# Reshaping a minibinder against LAMTOR4

The target is late endosomal/lysosomal adaptor and MAPK and MTOR activator 4 (LAMTOR4) from Anaeramoeba flamelloides, possibly a single domain of it: MTDWLNESVVKHQSGYLILDKESGKIERASGELEKNKEEIASILYKMTQEVNGFISSLSEDFKRIEVNVGKKTFLIATNSEKIIVIQKK

The starting design is a 90-residue minibinder: SNSEAELIALALAEENEPHEVIEIEFPAAALEEGAVVVVTEVEEEEEEPGYPTIKIFRKKKPRVLRFRFPKGTSLSTAYRGMRRWMRRNQ

Backbone model:
């Protein structure tokens, strides 16, 4: 029942981070993002905070943020408690 | 396998939904320290003041904000470029 969910996640991403929204602490790191997780999480946390402030200043609403660096893509989404970063394959 | 997997699956599932993209591209020159930031290309629905039919705007596709950087850009450099651009465009 959850096998298709886990398999889909593995096939479509090469790593992820889950950060506490309030503190920026790493709650989970997986895949390629386990390497240098502290440095990467610090940057992504600051990045997310800046973007959220920007979006708020525009009175706009966005479903998610994407950051494309060459062929790498990072998907960043937030809910009320967490920041979720997914590196796409 | 529980709440974590659900969050990841939700984010990935939403990627495939129809959406509008507002894309901001950073050429290499805009990333140099001290350089003036930034020309971006943004696609949005236009809203012009004084047109009453805009009030009946029915359904808006979800929007995604995308930041694109040249190959080889470090995440730290990307962050600084985004911060600089966003502060100029607030």
């Amino acid at each position: 029942m959850t096998d298709w969910l886990n398999e889909s996640v593995v096939k479509h991403q090469s790593g992820y981070l889950i950060l506490d929204k309030e503190s920026g602490k790493i709650e989970r790191a997986s895949g390629e993002l386990e390497k240098n997780k502290e440095e990467i999480a610090s940057i992504l946390y600051k990045m997310t905070q800046e973007v959220n402030g920007f979006i708020s200043s525009l009175s706009e609403d966005f479903k998610r943020i994407e950051v494309n660096v060459g062929k790498k893509t990072f998907l960043i989404a937030t809910n009320s408690e967490k920041i979720i970063v997914i590196q796409k394959k | 396998s529980n709440s974590e997997a659900e969050l990841i699956a939700l984010a990935l599932a939403e990627e495939n939904e129809p959406h509008e993209v507002i894309e901001i591209e950073f050429p290499a020159a805009a990333l140099e320290e001290g350089a003036v930031v930034v020309v971006t290309e943004v696609e949005e629905e236009e809203e012009e003041p004084g047109y009453p039919t805009i009030k009946i705007f029915r359904k808006k596709k979800p929007r995604v904000l995308r930041f694109r950087f040249p190959k080889g850009t470090s995440l730290s450099t990307a962050y600084r470029g985004m911060r600089r651009w966003m502060r100029r465009n607030q």

The site has three parts. Binder helix 1 rests L7, I8 and L12 on a patch that includes target V9, I84 and I86. Binder strand 4 pairs backbones with the target strand from K63 to N68. Binder helix 3 covers target I43, M47, E50 and F54.

Every structure and binding outcome here is computed, and none is measured. Each mutant builds on the best design so far, called the working design.

## 1. S1→N

Q: What does S1→N do at the binder's tip?

A: The predicted effect is positive, and this becomes the working design. Neither residue holds a steady contact, so the cause is unclear. The binder repositions, bringing its L7 onto target T78, its A13 backbone to target R64 and its E15 to target K63.

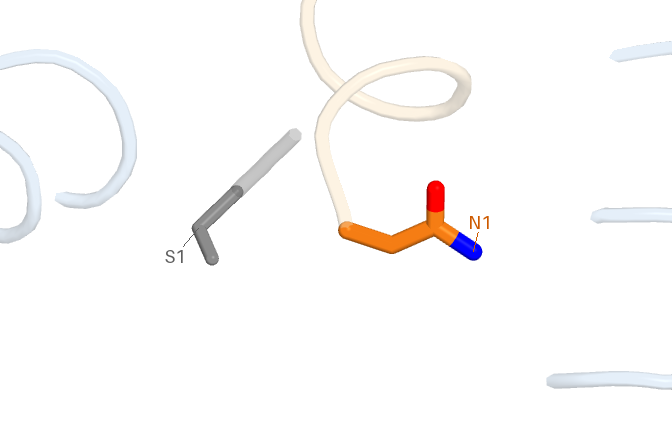
S1→N, old binder overlaid on the new pose, with the old side chain gray, the new orange, and no target residue (otherwise blue) in range. In every panel, a dashed line is a polar contact in that particular model; the discussion ignores those that don't recur across predictions.

## 2. E33→N, A35→E, K71→P

Q: What about E33→N in helix 2, with A35→E and K71→P in loops?

A: The predicted effect is neutral, and the working design stays. None of these positions steadily touches the target before or after.

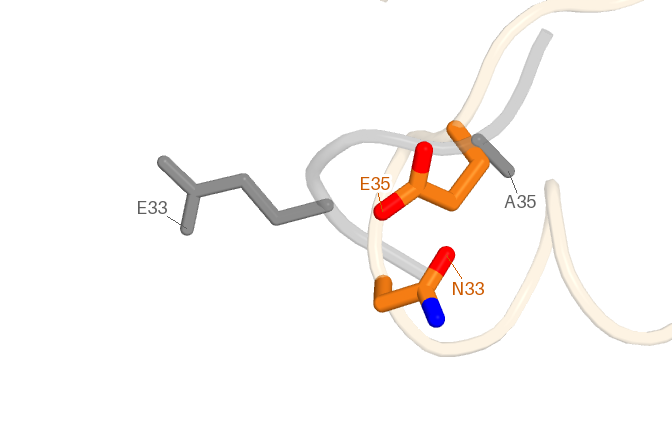
E33→N and A35→E, with no target residue nearby.

## 3. E14→P

Q: How does the loop after helix 1 take E14→P?

A: The prediction is negative, so E14 remains. Glutamate only grazes target R64, while proline lies against target K63 and R64. However, the pose moves, breaking binder A13's hydrogen bond and binder E15's salt bridge to target K63. Proline may restrict the loop too much.

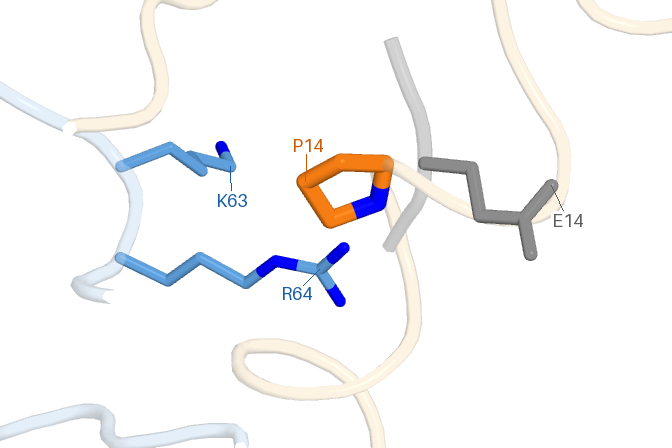
E14→P beside target K63 and R64.

## 4. H19→Q, E25→D, W85→F

Q: Suppose we combine H19→Q, E25→D and W85→F?

A: The predicted effect is positive, and all three carry forward. Binder positions 19 and 25 lie off the interface. In helix 3, the smaller ring at 85 largely withdraws from target F54. Elsewhere, binder I56 reaches target F62 and binder E15 pairs with target R64. No single mutation can take the credit.

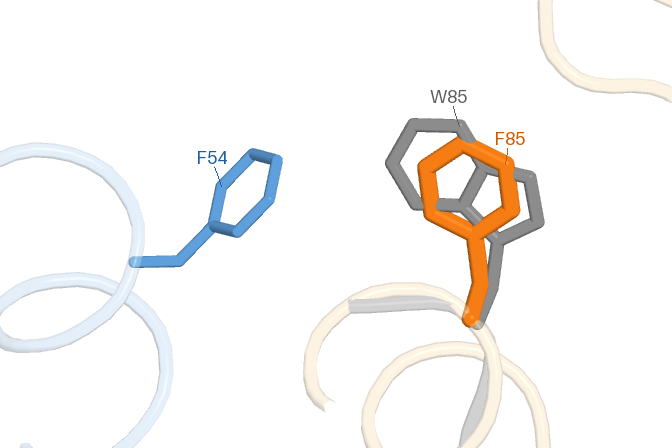
W85→F beside target F54.

## 5. L10→Y, I56→F, M86→T

Q: What follows from L10→Y, I56→F and M86→T?

A: A strongly negative predicted effect, and none is kept. In a shifted pose, binder Y10 finds target K63. Binder T86 hydrogen-bonds to target E50 but lacks methionine's contact with target V51. In strand 3, I56 nestles against target V51, I55 and F62, whereas phenylalanine has no lasting partner, perhaps because it is too bulky.

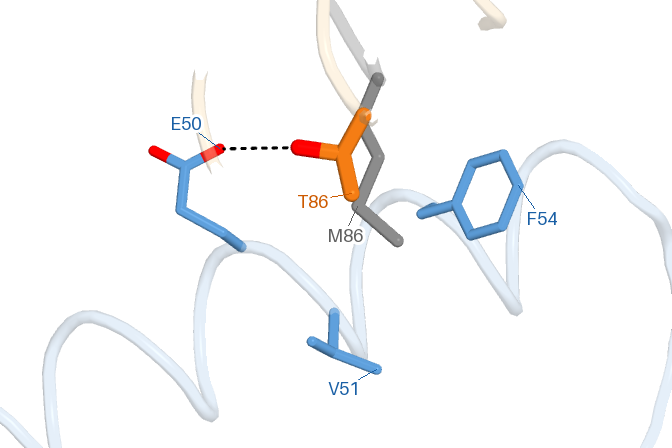
M86→T with target E50, V51 and F54.

## 6. I56→F, F57→W, S76→R

Q: And I56→F alongside F57→W and S76→R?

A: The prediction is strongly negative, and the mutant is dropped. By now the working design pairs through strand 3, its F57 backbone bonded to target K63 and R64. Here binder W57 moves to target L58, binder F56 is disengaged, and strand 4 takes over the pairing. A new salt bridge from binder R76 to target E39 apparently cannot compensate.

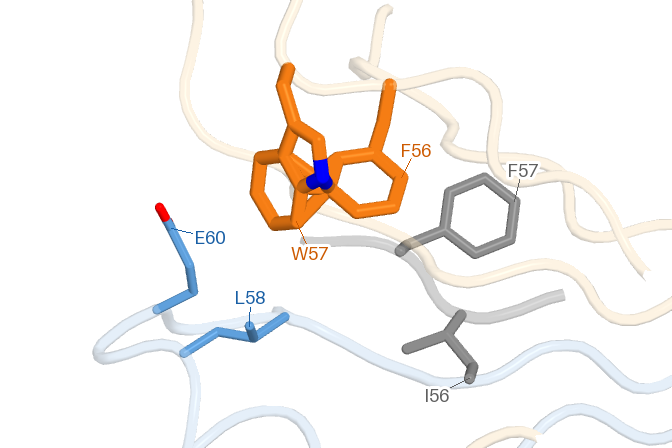
F57→W and I56→F with target L58 and E60, old binder overlaid on the new pose.

## 7. V37→P

Q: Does V37→P, in a binder loop, matter?

A: Its predicted effect is sharply negative, so valine stays. The pose changes, and binder A11 leaves target L75 while binder E15 loses its salt bridge to target R64. Neither residue at 37 engages the target, so local contacts offer no explanation.

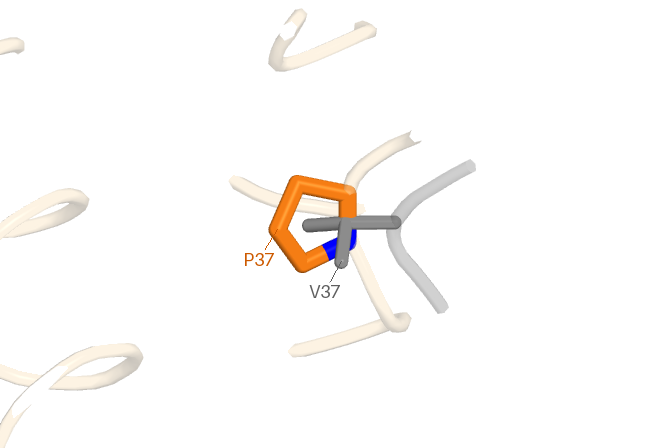
V37→P, old binder overlaid on the new pose, with no target residue nearby.

## 8. P62→N

Q: What if P62→N removes a loop proline?

A: The prediction is essentially unchanged, and the working design stands. Neither side chain has a steady target partner.

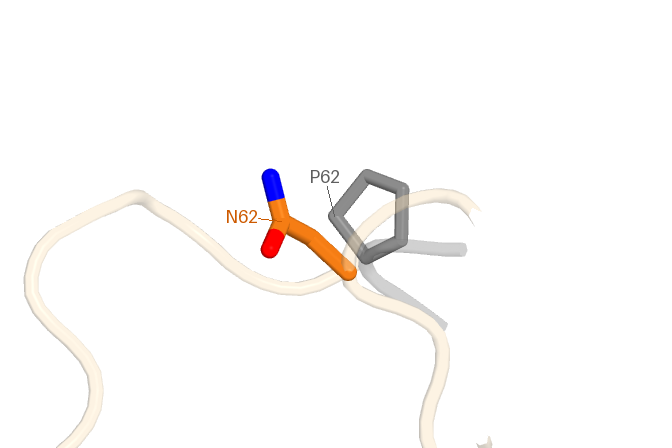
P62→N, with no target residue in range.

## 9. S3→Y

Q: How does helix 1 respond to S3→Y?

A: With a large negative predicted effect, so serine is retained. Serine brushes target N79, and tyrosine merely brushes target K82. Binder L7 loses target A77 and T78 while binder I8 changes partners, suggesting that the large ring disturbs how the helix sits.

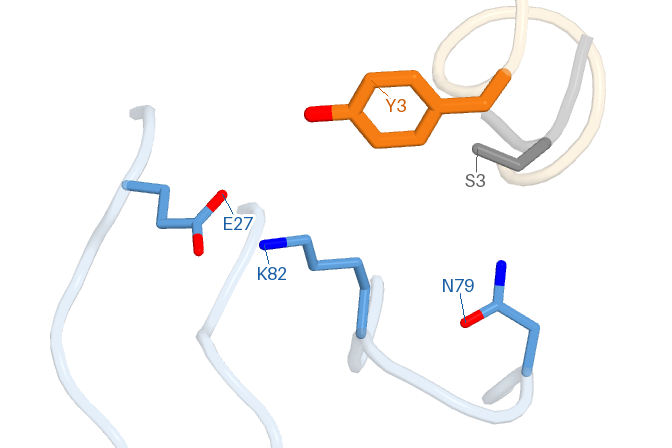
S3→Y with target E27, N79 and K82.

## 10. E33→N, V37→P, P62→N

Q: What happens when E33→N, V37→P and P62→N return together?

A: The predicted effect is positive, giving a new working design. Binder S3 gains a hydrogen bond to target N79, and binder M82 settles on target M47 and E50. The mutated positions stay off the interface, leaving unexplained why V37→P fares so differently in company.

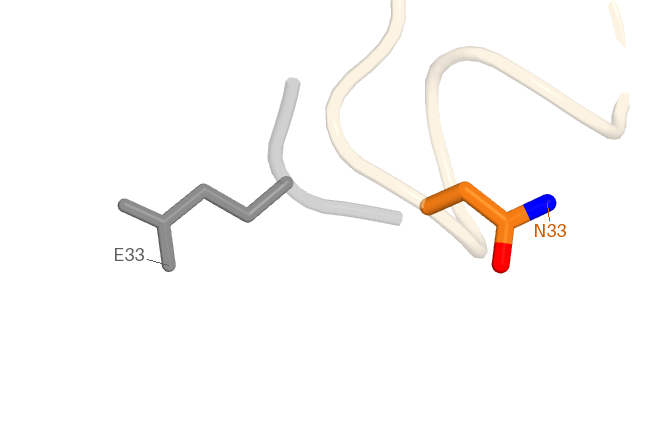
E33→N, old binder overlaid on the new pose, with no target residue nearby.

## 11. N1→S, R58→L, M86→L

Q: Where do N1→S, R58→L and M86→L lead?

A: To a neutral prediction, and none is adopted. Binder position 1 keeps its backbone bond to target D3, and L86 covers the same residues as methionine. Binder position 58 trades a salt bridge with target E60 for packing against target I55 and E60, possibly an even exchange.

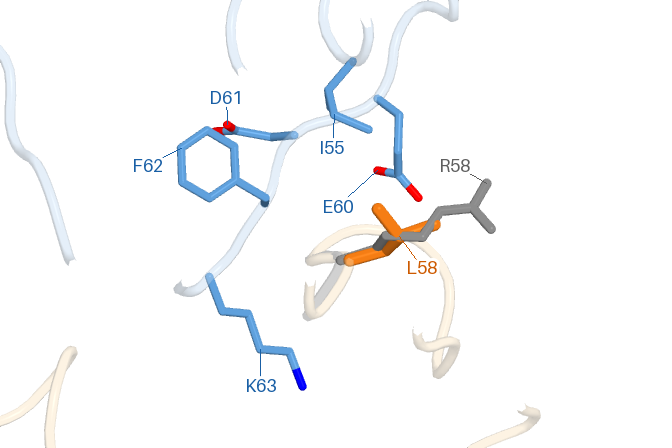
R58→L with target I55 and E60 through K63.

## 12. A13→K, E15→L, I54→M

Q: How do A13→K, E15→L and I54→M fare?

A: The predicted effect is negative, and they are set aside. Binder M54 preserves isoleucine's contacts with target M47 and V67. The binder loop, however, loses position 13's backbone bond and E15's salt bridges to target K63 and R64. Removing an acid and adding a lysine beside these basic residues plausibly explains the cost.

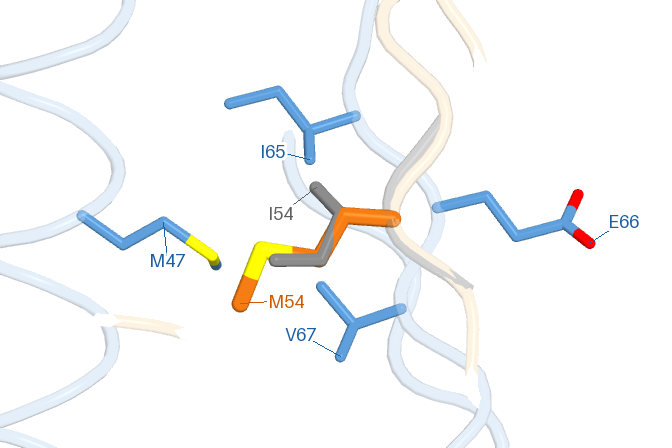
I54→M with target M47, I65, E66 and V67.

## 13. Y79→L

Q: What does Y79→L do in helix 3?

A: The predicted effect is neutral, so tyrosine stays. Leucine touches the same target residues, I43, K46 and M47, suggesting that this surface needs no aromatic ring.

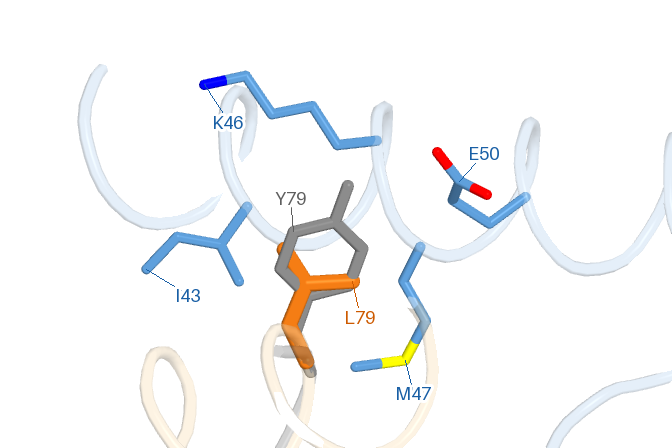
Y79→L with target I43, K46, M47 and E50.

## 14. I8→Y, R58→E, L75→Q

Q: What comes of I8→Y, R58→E and L75→Q?

A: Little predicted change, and the working design holds. Binder Y8 keeps target I84 and exchanges target N6 for L5, V9 and I86. Binder E58 faces a like charge in target E60, and polar Q75 gives up target I43 and L44. Gains and losses may cancel.

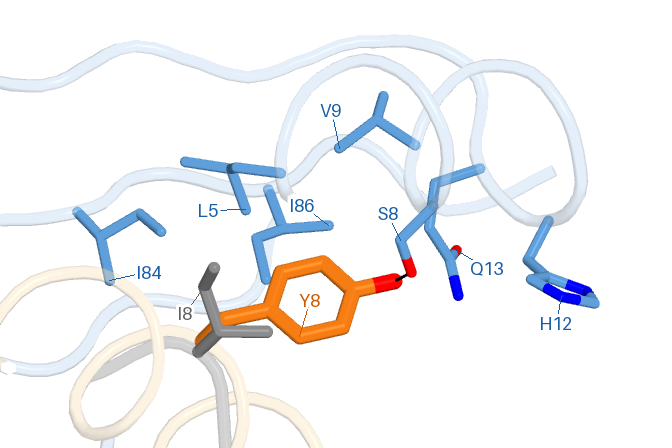
I8→Y with target residues including L5, V9, I84 and I86.

## 15. F85→Y

Q: Does adding a hydroxyl through F85→Y register?

A: The prediction stays level, and phenylalanine remains. Either ring only skims target F54.

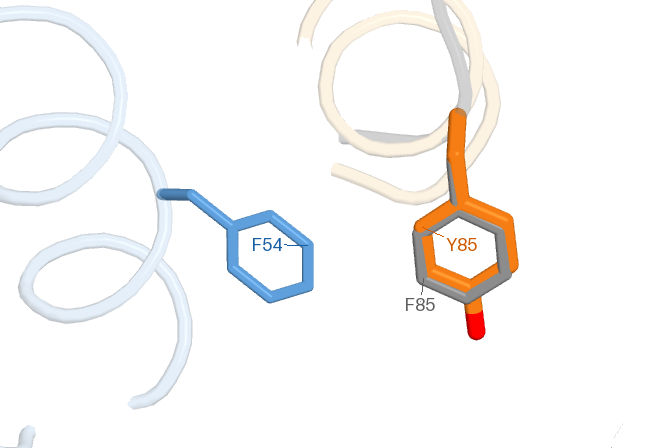
F85→Y beside target F54.

## 16. N1→S, N33→E, Y79→L

Q: What about the reversions N1→S and N33→E, plus Y79→L?

A: Their predicted effect is neutral, and none is kept. Binder position 1 bonds to target D3 through backbone either way, position 33 remains off the interface, and L79 retains tyrosine's partners.

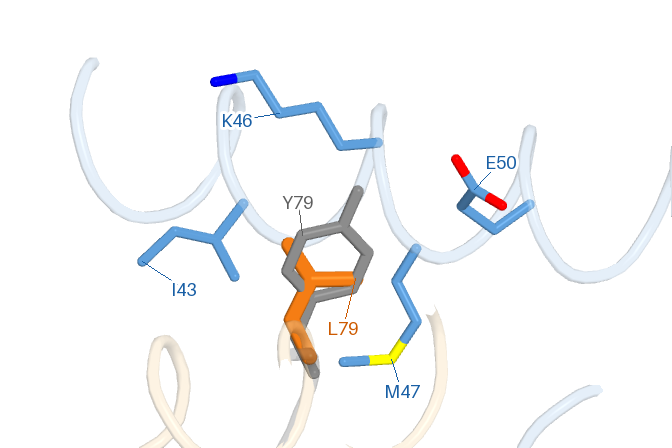
Y79→L against target I43, K46, M47 and E50.

## What this target wants

The best design is mutant 10, carrying S1→N, H19→Q, E25→D, E33→N, V37→P, P62→N and W85→F: NNSEAELIALALAEENEPQEVIEIDFPAAALENGAVPVVTEVEEEEEEPGYPTIKIFRKKKNRVLRFRFPKGTSLSTAYRGMRRFMRRNQ

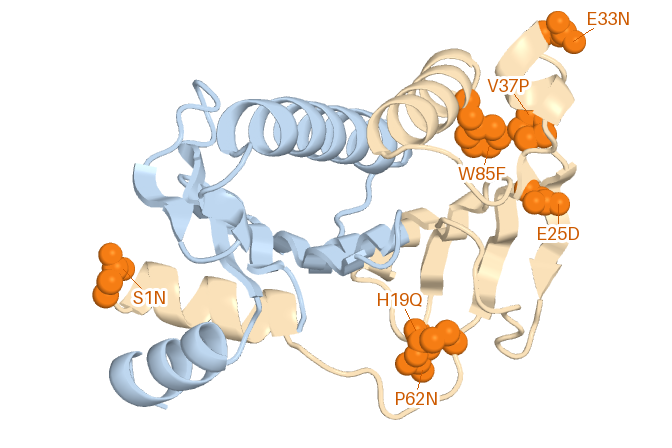
The final complex, target pale blue and binder pale orange, with side chains changed from the start as orange spheres.

Against the start, the predicted effect is strongly positive, and the interface is modelled with confidence. Most retained mutations lie outside it, so they presumably act through the binder's shape or placement.

The predictions favor binder strand 3 pairing with target K63 to N68, with aliphatic I54 against target M47 and V67, and I56 against target V51, I55 and F62. In binder helix 1, they favor a small residue at 3 and nonpolar L7 on target A77 and T78. The following loop is best served by an acid at 15, facing target K63 and R64. Binder helix 3 supplies hydrophobic side chains at 79, 82 and 86 along target I43 to F54, with leucine tolerated at 79 and 86.

They disfavor tyrosine at binder position 3 and proline at 14. Larger rings at 56 and 57 and loss of the acid at 15 also look worth avoiding, although those mutations appear only in combinations.